# Reading an Antibody Interface on a Helix-Turn-Helix Protein

How does an antibody hold a surface that is mostly charge? The target here is a TyrR/PhhR family helix-turn-helix DNA-binding protein from Gammaproteobacteria, and the site is built from helices and loops where acids and bases sit side by side, with only small greasy or aromatic patches between them. A binder has to pair its charges with the right partners and still find something to pack against.

The binder is an antibody Fv, with a heavy chain (HC) and a light chain (LC). Every effect on binding described here is computed, as is every structure; nothing has been measured at the bench. Residues are numbered sequentially along each chain as shown, not by an antibody scheme.

Target: FFIPPQPQSVGGGSTTLNIDGSLDEIMRDYESQVLERLYQSFPSSRKLAKRLNVSHTSIANKLRDYGIRKN

Starting design, the first template: VH: EVQLQQSGPELVKPGASVKMSCKASGYTFVLYSTHWVKQKPGQGLEWIGFINPFLELIKYNEKFKGKATLTSDKSSSTAYMELSSLTSKDSAVYYCARGLFTSRAMDYWGQGTTLTVSS VL: DVLMTQTPLSLPVSLGDQASISCRSSQSLLYKYGKSKFEWYLQKPGQSPKLLIYKASNRFSGVPDRFSGSGSGTDFTLKISRVEAEDLGVYYCFQHFYHPSTFGGGTKLEIK

The predicted pose of the binder on its target:
Amino acid sequence: FFIPPQPQSVGGGSTTLNIDGSLDEIMRDYESQVLERLYQSFPSSRKLAKRLNVSHTSIANKLRDYGIRKN
Amino acid sequence: EVQLQQSGPELVKPGASVKMSCKASGYTFVLYSTHWVKQKPGQGLEWIGFINPFLELIKYNEKFKGKATLTSDKSSSTAYMELSSLTSKDSAVYYCARGLFTSRAMDYWGQGTTLTVSS
Amino acid sequence: DVLMTQTPLSLPVSLGDQASISCRSSQSLLYKYGKSKFEWYLQKPGQSPKLLIYKASNRFSGVPDRFSGSGSGTDFTLKISRVEAEDLGVYYCFQHFYHPSTFGGGTKLEIK
């Protein structure tokens, strides 16, 4: 009939979205996650660039900069 | 306050499957990734994978593909991990942890679920 | 997989000592956003891991200022300026720039 003790947690227990950093940092982090998701569906820089209507070079640079590669 | 409450300990036989849960509260569940981490007794930490419900992004450590399946239920704010074809090598404590939105650092951790696989 | 090699494996100290723990990655994190994907965690006996440092050098909320992180590329360091009893446990570095994300093997900080 009891609940286990609350787990130990360290640090900032926020009840809201923890958006931290400059606008540029936030947008880069979001972009990297979106590109990572889309890369699963379009698993080459050329396919992804075509899907997003941007240059292949732009996407290739972003994938490298974000550490996104084929498994 | 942010909490990750994991399901209780499991004692199972080899060959079985188990599905453990990680119930989130105190934050907007879909906006964060939930990571899973394995720790064998007296050993270090091993990253299993994460699920991001908003982006529908799931990533697995290749070592755990076919062993672990990550899912979530947005309506109950609960992440799940199913481990299949269990052997004694799967006996460990399994943690869930919240990934920070912008950095994916694991800022809040559940208390761990102990899995014991024995004949 | 990126191998994160921590040294030392065990670090015996007296309370009040300075402690220094190294983590070396097998691949460079010098890429534009690489060091922003590096953390230090502490696991005290019987507890879940806790975040100490994120983005290589940022102290997480509630972490005392005696903890500092530094480094880039392949070499990262965690320093504790004056070790206290509450600091004892196993320290892990973690990278999540390259897939799969990987932890270091751990460094146990313990009393001499």

Each mutant is compared with the template, the best design so far by prediction. A mutant predicted to bind better becomes the new template.

## 1. LC Y33F

Q: In the template, LC Y33 in CDR-L1 hydrogen-bonds to the target's R28 and packs against R28, D65 and Y66. The substitution removes only the hydroxyl. Would LC Y33F be considered an affinity-maturing change?

A: No, predicted affinity stays flat, and the template is unchanged. The mutant's contacts cannot be read with confidence. The flat result suggests that the hydroxyl adds little here, perhaps because the aromatic ring remains.

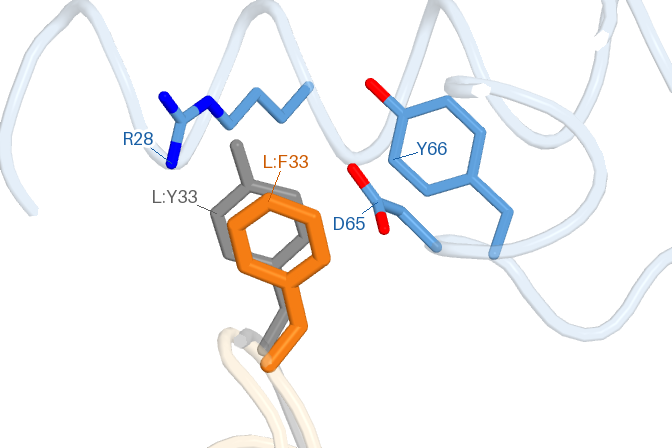
Close-up of LC Y33F near target R28, D65 and Y66, with the old side chain in gray, the new one in orange and the target's residues in blue. In every panel, a dashed line is a polar contact in that particular model; the discussion ignores those that don't recur across predictions.

## 2. HC L55K with HC L57F

Q: Both residues sit in CDR-H2. HC L55 packs on the target's Q33, and its backbone hydrogen-bonds to R37; HC L57 lies against E36 and R37. If HC L55K and L57F were adopted together, would they be worth keeping for binding purposes?

A: No, binding is predicted to decline with the pair, and the template stays. No reliable contacts are available for either new residue. One possible cause is the lysine, which brings positive charge close to the target's R37, but the two substitutions are not separated.

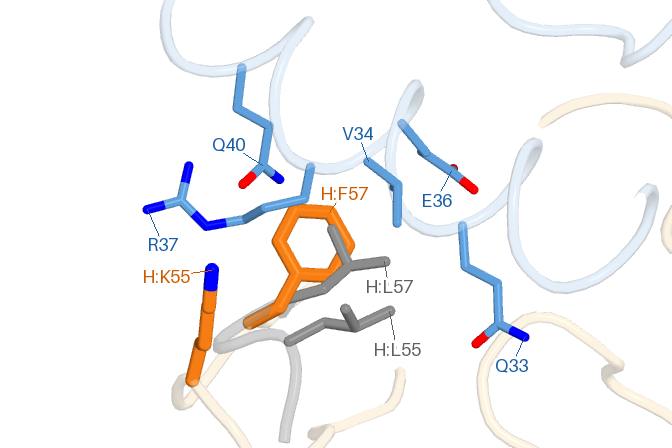
Close-up of HC L55K and HC L57F, laid onto the template's pose, with target Q33, V34, E36, R37 and Q40.

## 3. HC Y32F

Q: HC Y32 in CDR-H1 hydrogen-bonds to the backbone of the target's T16 and packs on L17. Classify the HC Y32F variant as affinity-enhancing, affinity-reducing, or neutral toward the target.

A: Neutral, by prediction; the template carries on as before. The phenylalanine cannot make the tyrosine's hydrogen bond and keeps only a light touch on L17. That these losses cost nothing visible suggests that this edge of the interface contributes modestly.

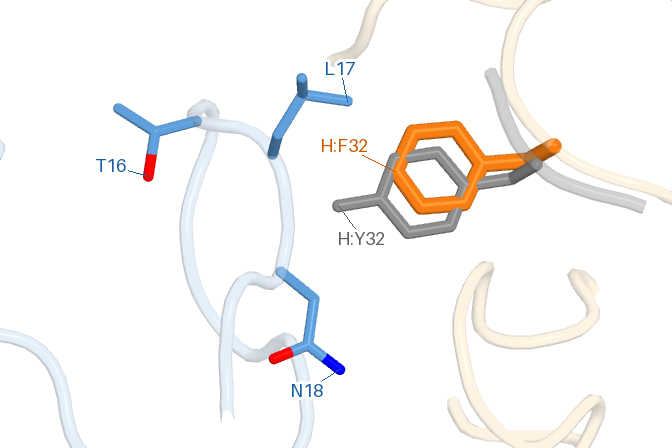
Close-up of HC Y32F with target T16, L17 and N18.

## 4. LC F97V

Q: LC F97 in CDR-L3 packs against the target's Y66 and G67. Valine is greasy too, but smaller and not aromatic. Would LC F97V be considered an affinity-maturing change?

A: No, affinity is predicted to stay flat, so the template does not change. The modelled contacts of V97 are too uncertain to interpret, and they offer no explanation for how the smaller side chain holds level.

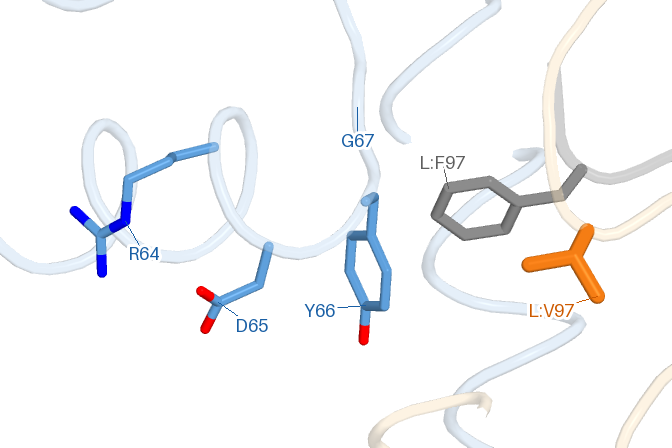
Close-up of LC F97V with target R64, D65, Y66 and G67.

## 5. LC F97Y

Q: At the same position, tyrosine keeps the ring and adds a hydroxyl. The residue it replaces, LC F97, still packs on the target's Y66 and G67. If LC F97Y were adopted, would it be worth keeping for binding purposes?

A: Not especially; predicted binding barely changes, and the template stands. Y97 still packs on G67 but no longer on Y66. Keeping an aromatic ring may be enough to hold binding level, with no visible benefit from the hydroxyl.

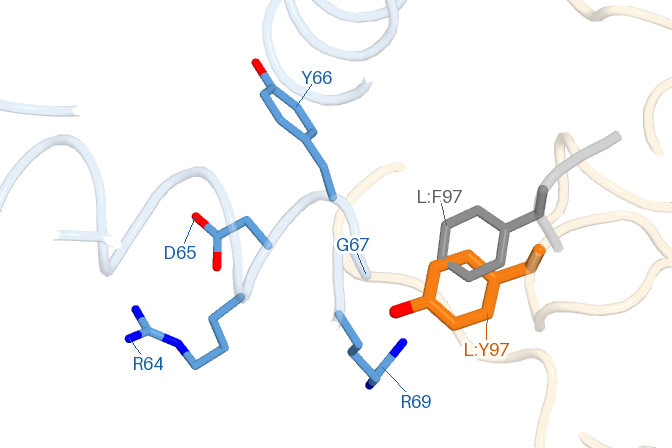
Close-up of LC F97Y with target R64, D65, Y66, G67 and R69.

## 6. HC L55F

Q: HC L55 packs on the target's Q33 and makes a backbone hydrogen bond to R37. Here it becomes phenylalanine, with HC L57 left alone. Classify the HC L55F variant as affinity-enhancing, affinity-reducing, or neutral toward the target.

A: Affinity-enhancing, by prediction, and this mutant becomes the new template. F55 packs on Y30, Q33 and V34, although the backbone bond to R37 is lost. Nearby, HC T102 gains hydrogen bonds to D20, while HC Y32 gives up its bond to T16. The likely reason is that a larger, aromatic side chain covers more of the small greasy patch.

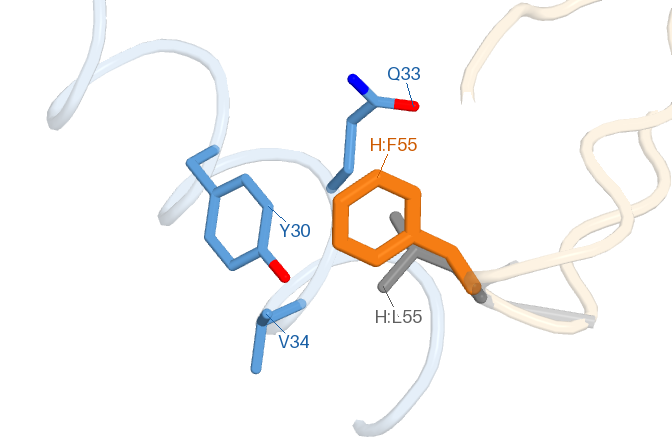
Close-up of HC L55F, the old binder laid onto the new pose, with target Y30, Q33 and V34.

## 7. HC L31Q with LC K37L

Q: HC L31 in CDR-H1 has no steady contact with the target. LC K37 in CDR-L1 forms a salt bridge with the target's D29. Would HC L31Q and LC K37L together be considered an affinity-maturing change?

A: No, the pair is predicted to erode affinity, and the template is kept. Neither new residue makes a steady contact, and the whole pose shifts. Leucine cannot pair with D29 as lysine does, so the lost charge pair is a reasonable suspect, though the pair of edits leaves each one's share unknown.

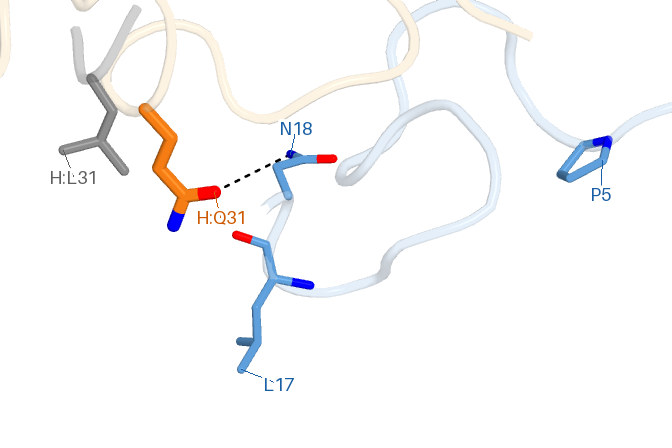
Close-up of HC L31Q with target P5, L17 and N18.

## 8. LC Y33F

Q: The template now carries HC F55, and in it LC Y33 packs on the target's R28, D65 and Y66 without a hydrogen bond. If LC Y33F were adopted in this setting, would it be worth keeping for binding purposes?

A: Not especially; binding is predicted to barely change, and the template remains. F33 packs on the same three residues. Elsewhere HC L31 picks up P4, and HC T102 loses a hydrogen bond to D20. The ring appears to do the work, with or without its hydroxyl.

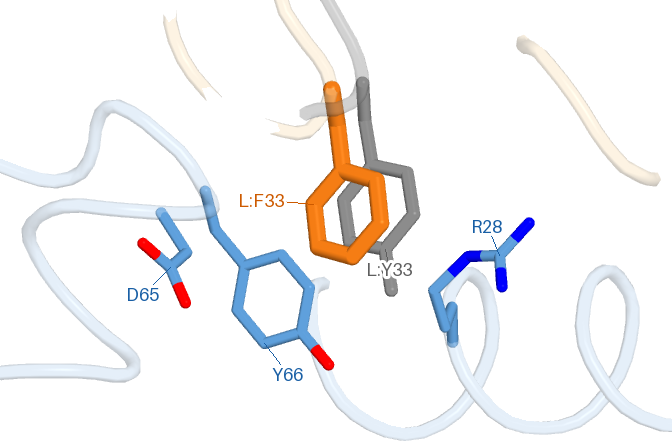
Close-up of LC Y33F with target R28, D65 and Y66.

## 9. HC G26R

Q: HC G26, at the start of CDR-H1, only grazes the target's T16. Arginine is long and positively charged. Classify the HC G26R variant as affinity-enhancing, affinity-reducing, or neutral toward the target.

A: Neutral, by prediction, with no change of template. R26 finds no steady partner, and HC T102 loses its hydrogen bond to the backbone of D20. A charge without a partner probably has little to offer here.

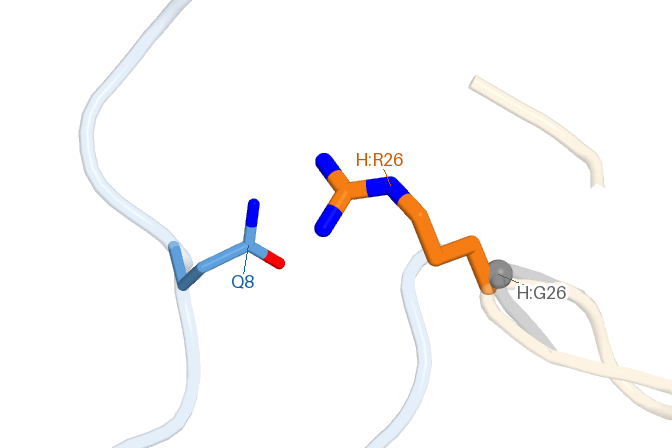
Close-up of HC G26R, the old binder laid onto the new pose, with target Q8.

## 10. HC T28V with LC Y33F

Q: HC T28 in CDR-H1 makes no steady contact, while LC Y33 packs on the target's R28, D65 and Y66. Would HC T28V and LC Y33F together be considered an affinity-maturing change?

A: No, predicted affinity stays flat, and the template holds. V28 now packs on T15 and L17, and F33 keeps all of the tyrosine's packing partners. The extra greasy contact at the edge seems to be worth little.

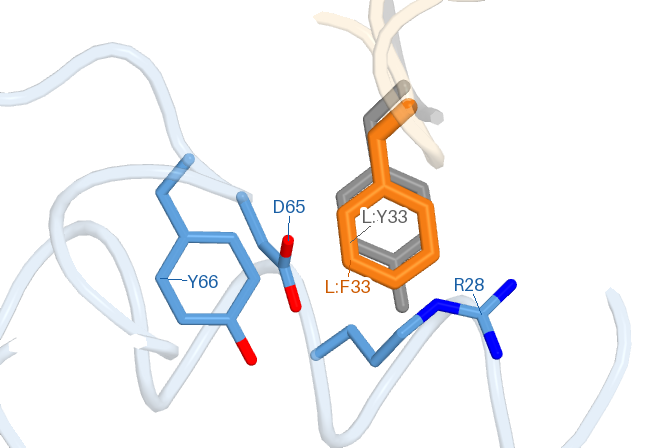
Close-up of LC Y33F, from the mutant that also carries HC T28V, with target R28, D65 and Y66.

## 11. LC Q27E

Q: LC Q27 in CDR-L1 has no steady contact with the target. Glutamate is similar in size but negatively charged. If LC Q27E were adopted, would it be worth keeping for binding purposes?

A: Yes, binding is predicted to improve with it, and the mutant is the new template. E27 forms a salt bridge with the target's R69, and LC Y98 now packs on G67. The simplest inference is that an acid suits a spot facing a basic residue.

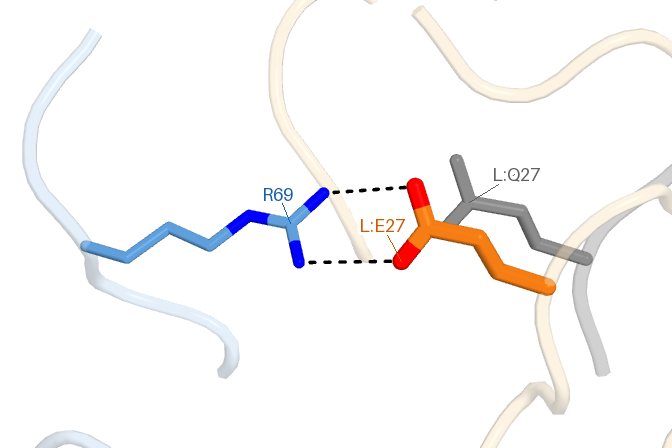
Close-up of LC Q27E with target R69.

## 12. HC Y27P with LC F97Y

Q: HC Y27 in CDR-H1 has no steady contact. LC F97 packs on the target's D65, Y66 and G67 in this template. Classify the variant with HC Y27P and LC F97Y as affinity-enhancing, affinity-reducing, or neutral toward the target.

A: Affinity-reducing, and by a wide margin in the prediction; the template stays. P27 touches nothing steadily. Y97 packs on Y66 and hydrogen-bonds to the backbone of D65, while LC Y98 loses G67. These contacts do not account for so large a drop, and since LC F97Y alone is neutral in the starting design, the blame cannot be assigned.

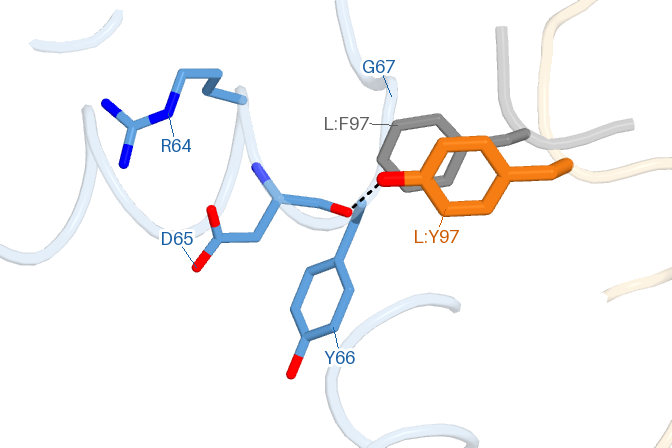
Close-up of LC F97Y, from the mutant that also carries HC Y27P, with target R64, D65, Y66 and G67.

## 13. LC Y33F

Q: The template now holds LC E27 as well as HC F55, and LC Y33 still packs on the target's R28, D65 and Y66. Would LC Y33F be considered an affinity-maturing change here?

A: No, affinity is predicted to stay flat, and the template is retained. F33 packs only on R28, and LC Y54 loses its hydrogen bond to D20. The contacts look thinner, yet the prediction does not move, which again suggests that the hydroxyl matters little.

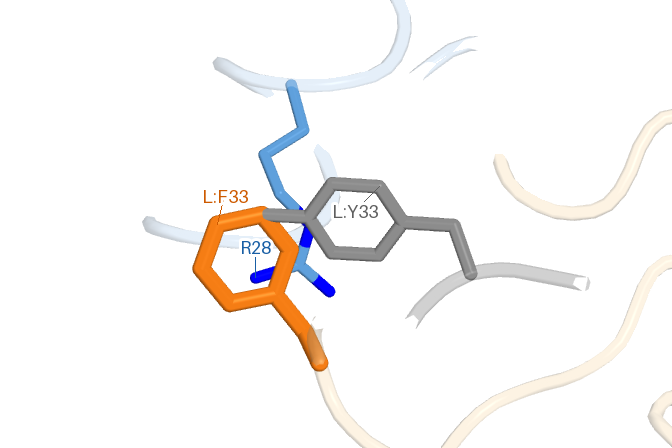
Close-up of LC Y33F, the old binder laid onto the new pose, with target R28.

## 14. LC K32E with LC Y33F

Q: LC K32 in CDR-L1 packs on the target's D65 and forms a salt bridge with it. Its neighbor LC Y33 packs on R28, D65 and Y66. If LC K32E and Y33F were adopted together, would they be worth keeping for binding purposes?

A: Yes, binding is predicted to improve with the pair, which becomes the new template. The pose shifts: E32 has no steady contact, F33 packs on R28, D29, S32 and Y66, and LC Y31 moves onto D65. Two hydrogen bonds, from HC N52 and HC T102, disappear. LC Y33F alone is neutral in the previous template, so the gain seems to need K32E, but the contacts do not show why losing a salt bridge helps.

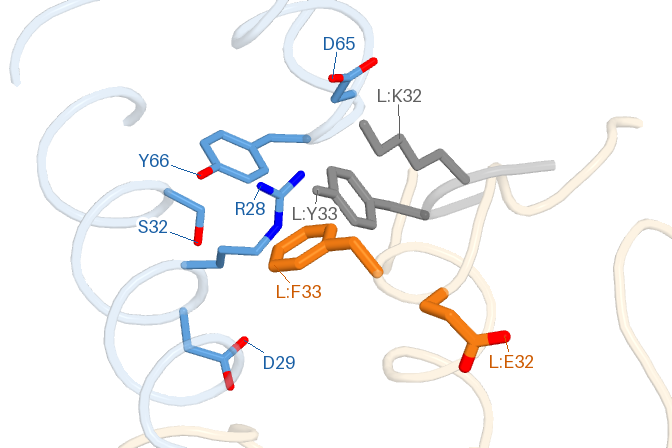
Close-up of LC K32E and LC Y33F with target R28, D29, S32, D65 and Y66.

## 15. LC E27Q

Q: LC E27 holds a salt bridge with the target's R69. Glutamine keeps the size and polarity but drops the charge. Classify the LC E27Q variant as affinity-enhancing, affinity-reducing, or neutral toward the target.

A: Affinity-reducing, by prediction, so the template keeps its glutamate. Q27 still reaches R69 through a hydrogen bond. The likely difference is charge: a neutral partner offers the arginine less than an acid does.

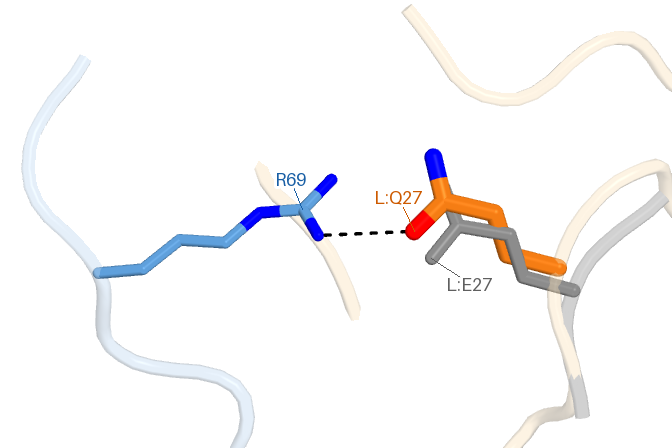
Close-up of LC E27Q with target R69.

## 16. LC F97M

Q: LC F97 packs on the target's D65, Y66 and G67. Methionine is greasy and flexible but has no ring. Would LC F97M be considered an affinity-maturing change?

A: No, it is predicted to erode affinity severely, and the template stays. M97 makes only faint contact with the same three residues, and the neighboring CDR-L1 contacts rearrange, with F33 losing D29 and S32. Loss of the aromatic packing is a fair inference. LC F97V is neutral in the starting design, so the ring may matter more in this later setting.

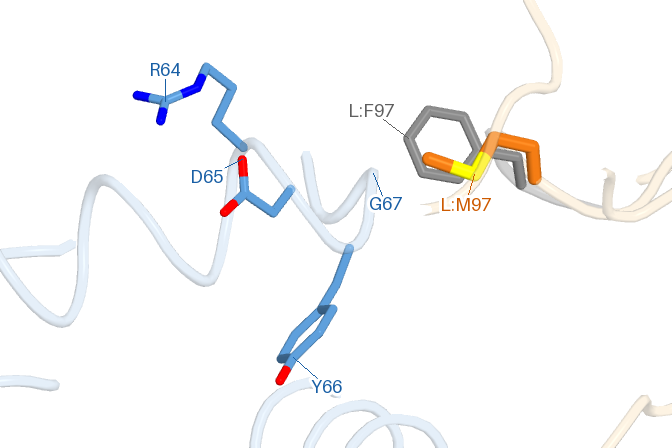
Close-up of LC F97M with target R64, D65, Y66 and G67.

## The final design

The last template is the overall best: the starting design plus HC L55F, LC Q27E, LC K32E and LC Y33F. It is predicted to bind far better than the start, with a confidently modelled interface.

Final design: VH: EVQLQQSGPELVKPGASVKMSCKASGYTFVLYSTHWVKQKPGQGLEWIGFINPFFELIKYNEKFKGKATLTSDKSSSTAYMELSSLTSKDSAVYYCARGLFTSRAMDYWGQGTTLTVSS VL: DVLMTQTPLSLPVSLGDQASISCRSSESLLYEFGKSKFEWYLQKPGQSPKLLIYKASNRFSGVPDRFSGSGSGTDFTLKISRVEAEDLGVYYCFQHFYHPSTFGGGTKLEIK

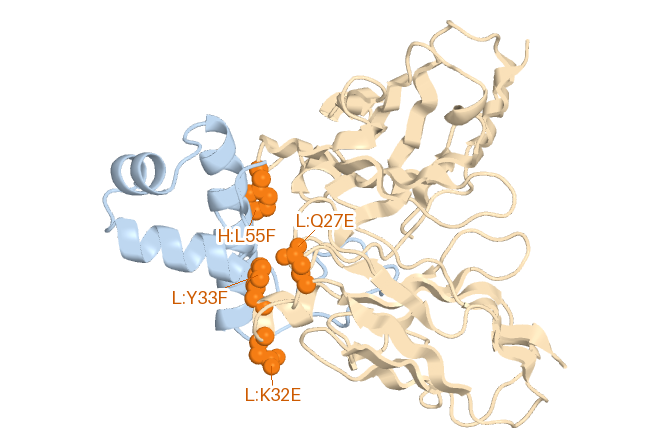
The whole final complex, with the target in pale blue, the binder in pale orange and the side chains that differ from the start as orange spheres.

## What this target wants from a binder

The predictions favor an aromatic residue at HC 55, where phenylalanine packs on the target's Y30, Q33 and V34. Lysine there looks risky, although it is tried only alongside HC L57F.

They favor an acid at LC 27, facing R69. This is the best-supported lesson, because gaining the charge helps and removing it hurts, even when a hydrogen bond remains.

LC 33 needs a ring, in the sense that only rings are tried: tyrosine and phenylalanine are interchangeable on their own. Glutamate at LC 32 is favored together with F33, for reasons the contacts leave open.

At LC 97, phenylalanine is the safest choice. Valine and tyrosine are tolerated in the starting design, but methionine is costly in the final one, and tyrosine appears in a poor mutant beside HC Y27P.

Opposite charges anchor the rest of the modelled interface: HC K59 and R104 pair with E36, LC K37 with D29, and LC K55 with D20 and E25. Of these, only LC K37 is tested, and its loss coincides with a decline, though HC L31Q changes too. Around CDR-H1, HC Y32F, G26R and T28V bring no predicted gain, the last of them tested beside LC Y33F.

The broad advice is to match each charge to an opposite partner, fill the small greasy patch with an aromatic ring, and avoid giving up either without a replacement.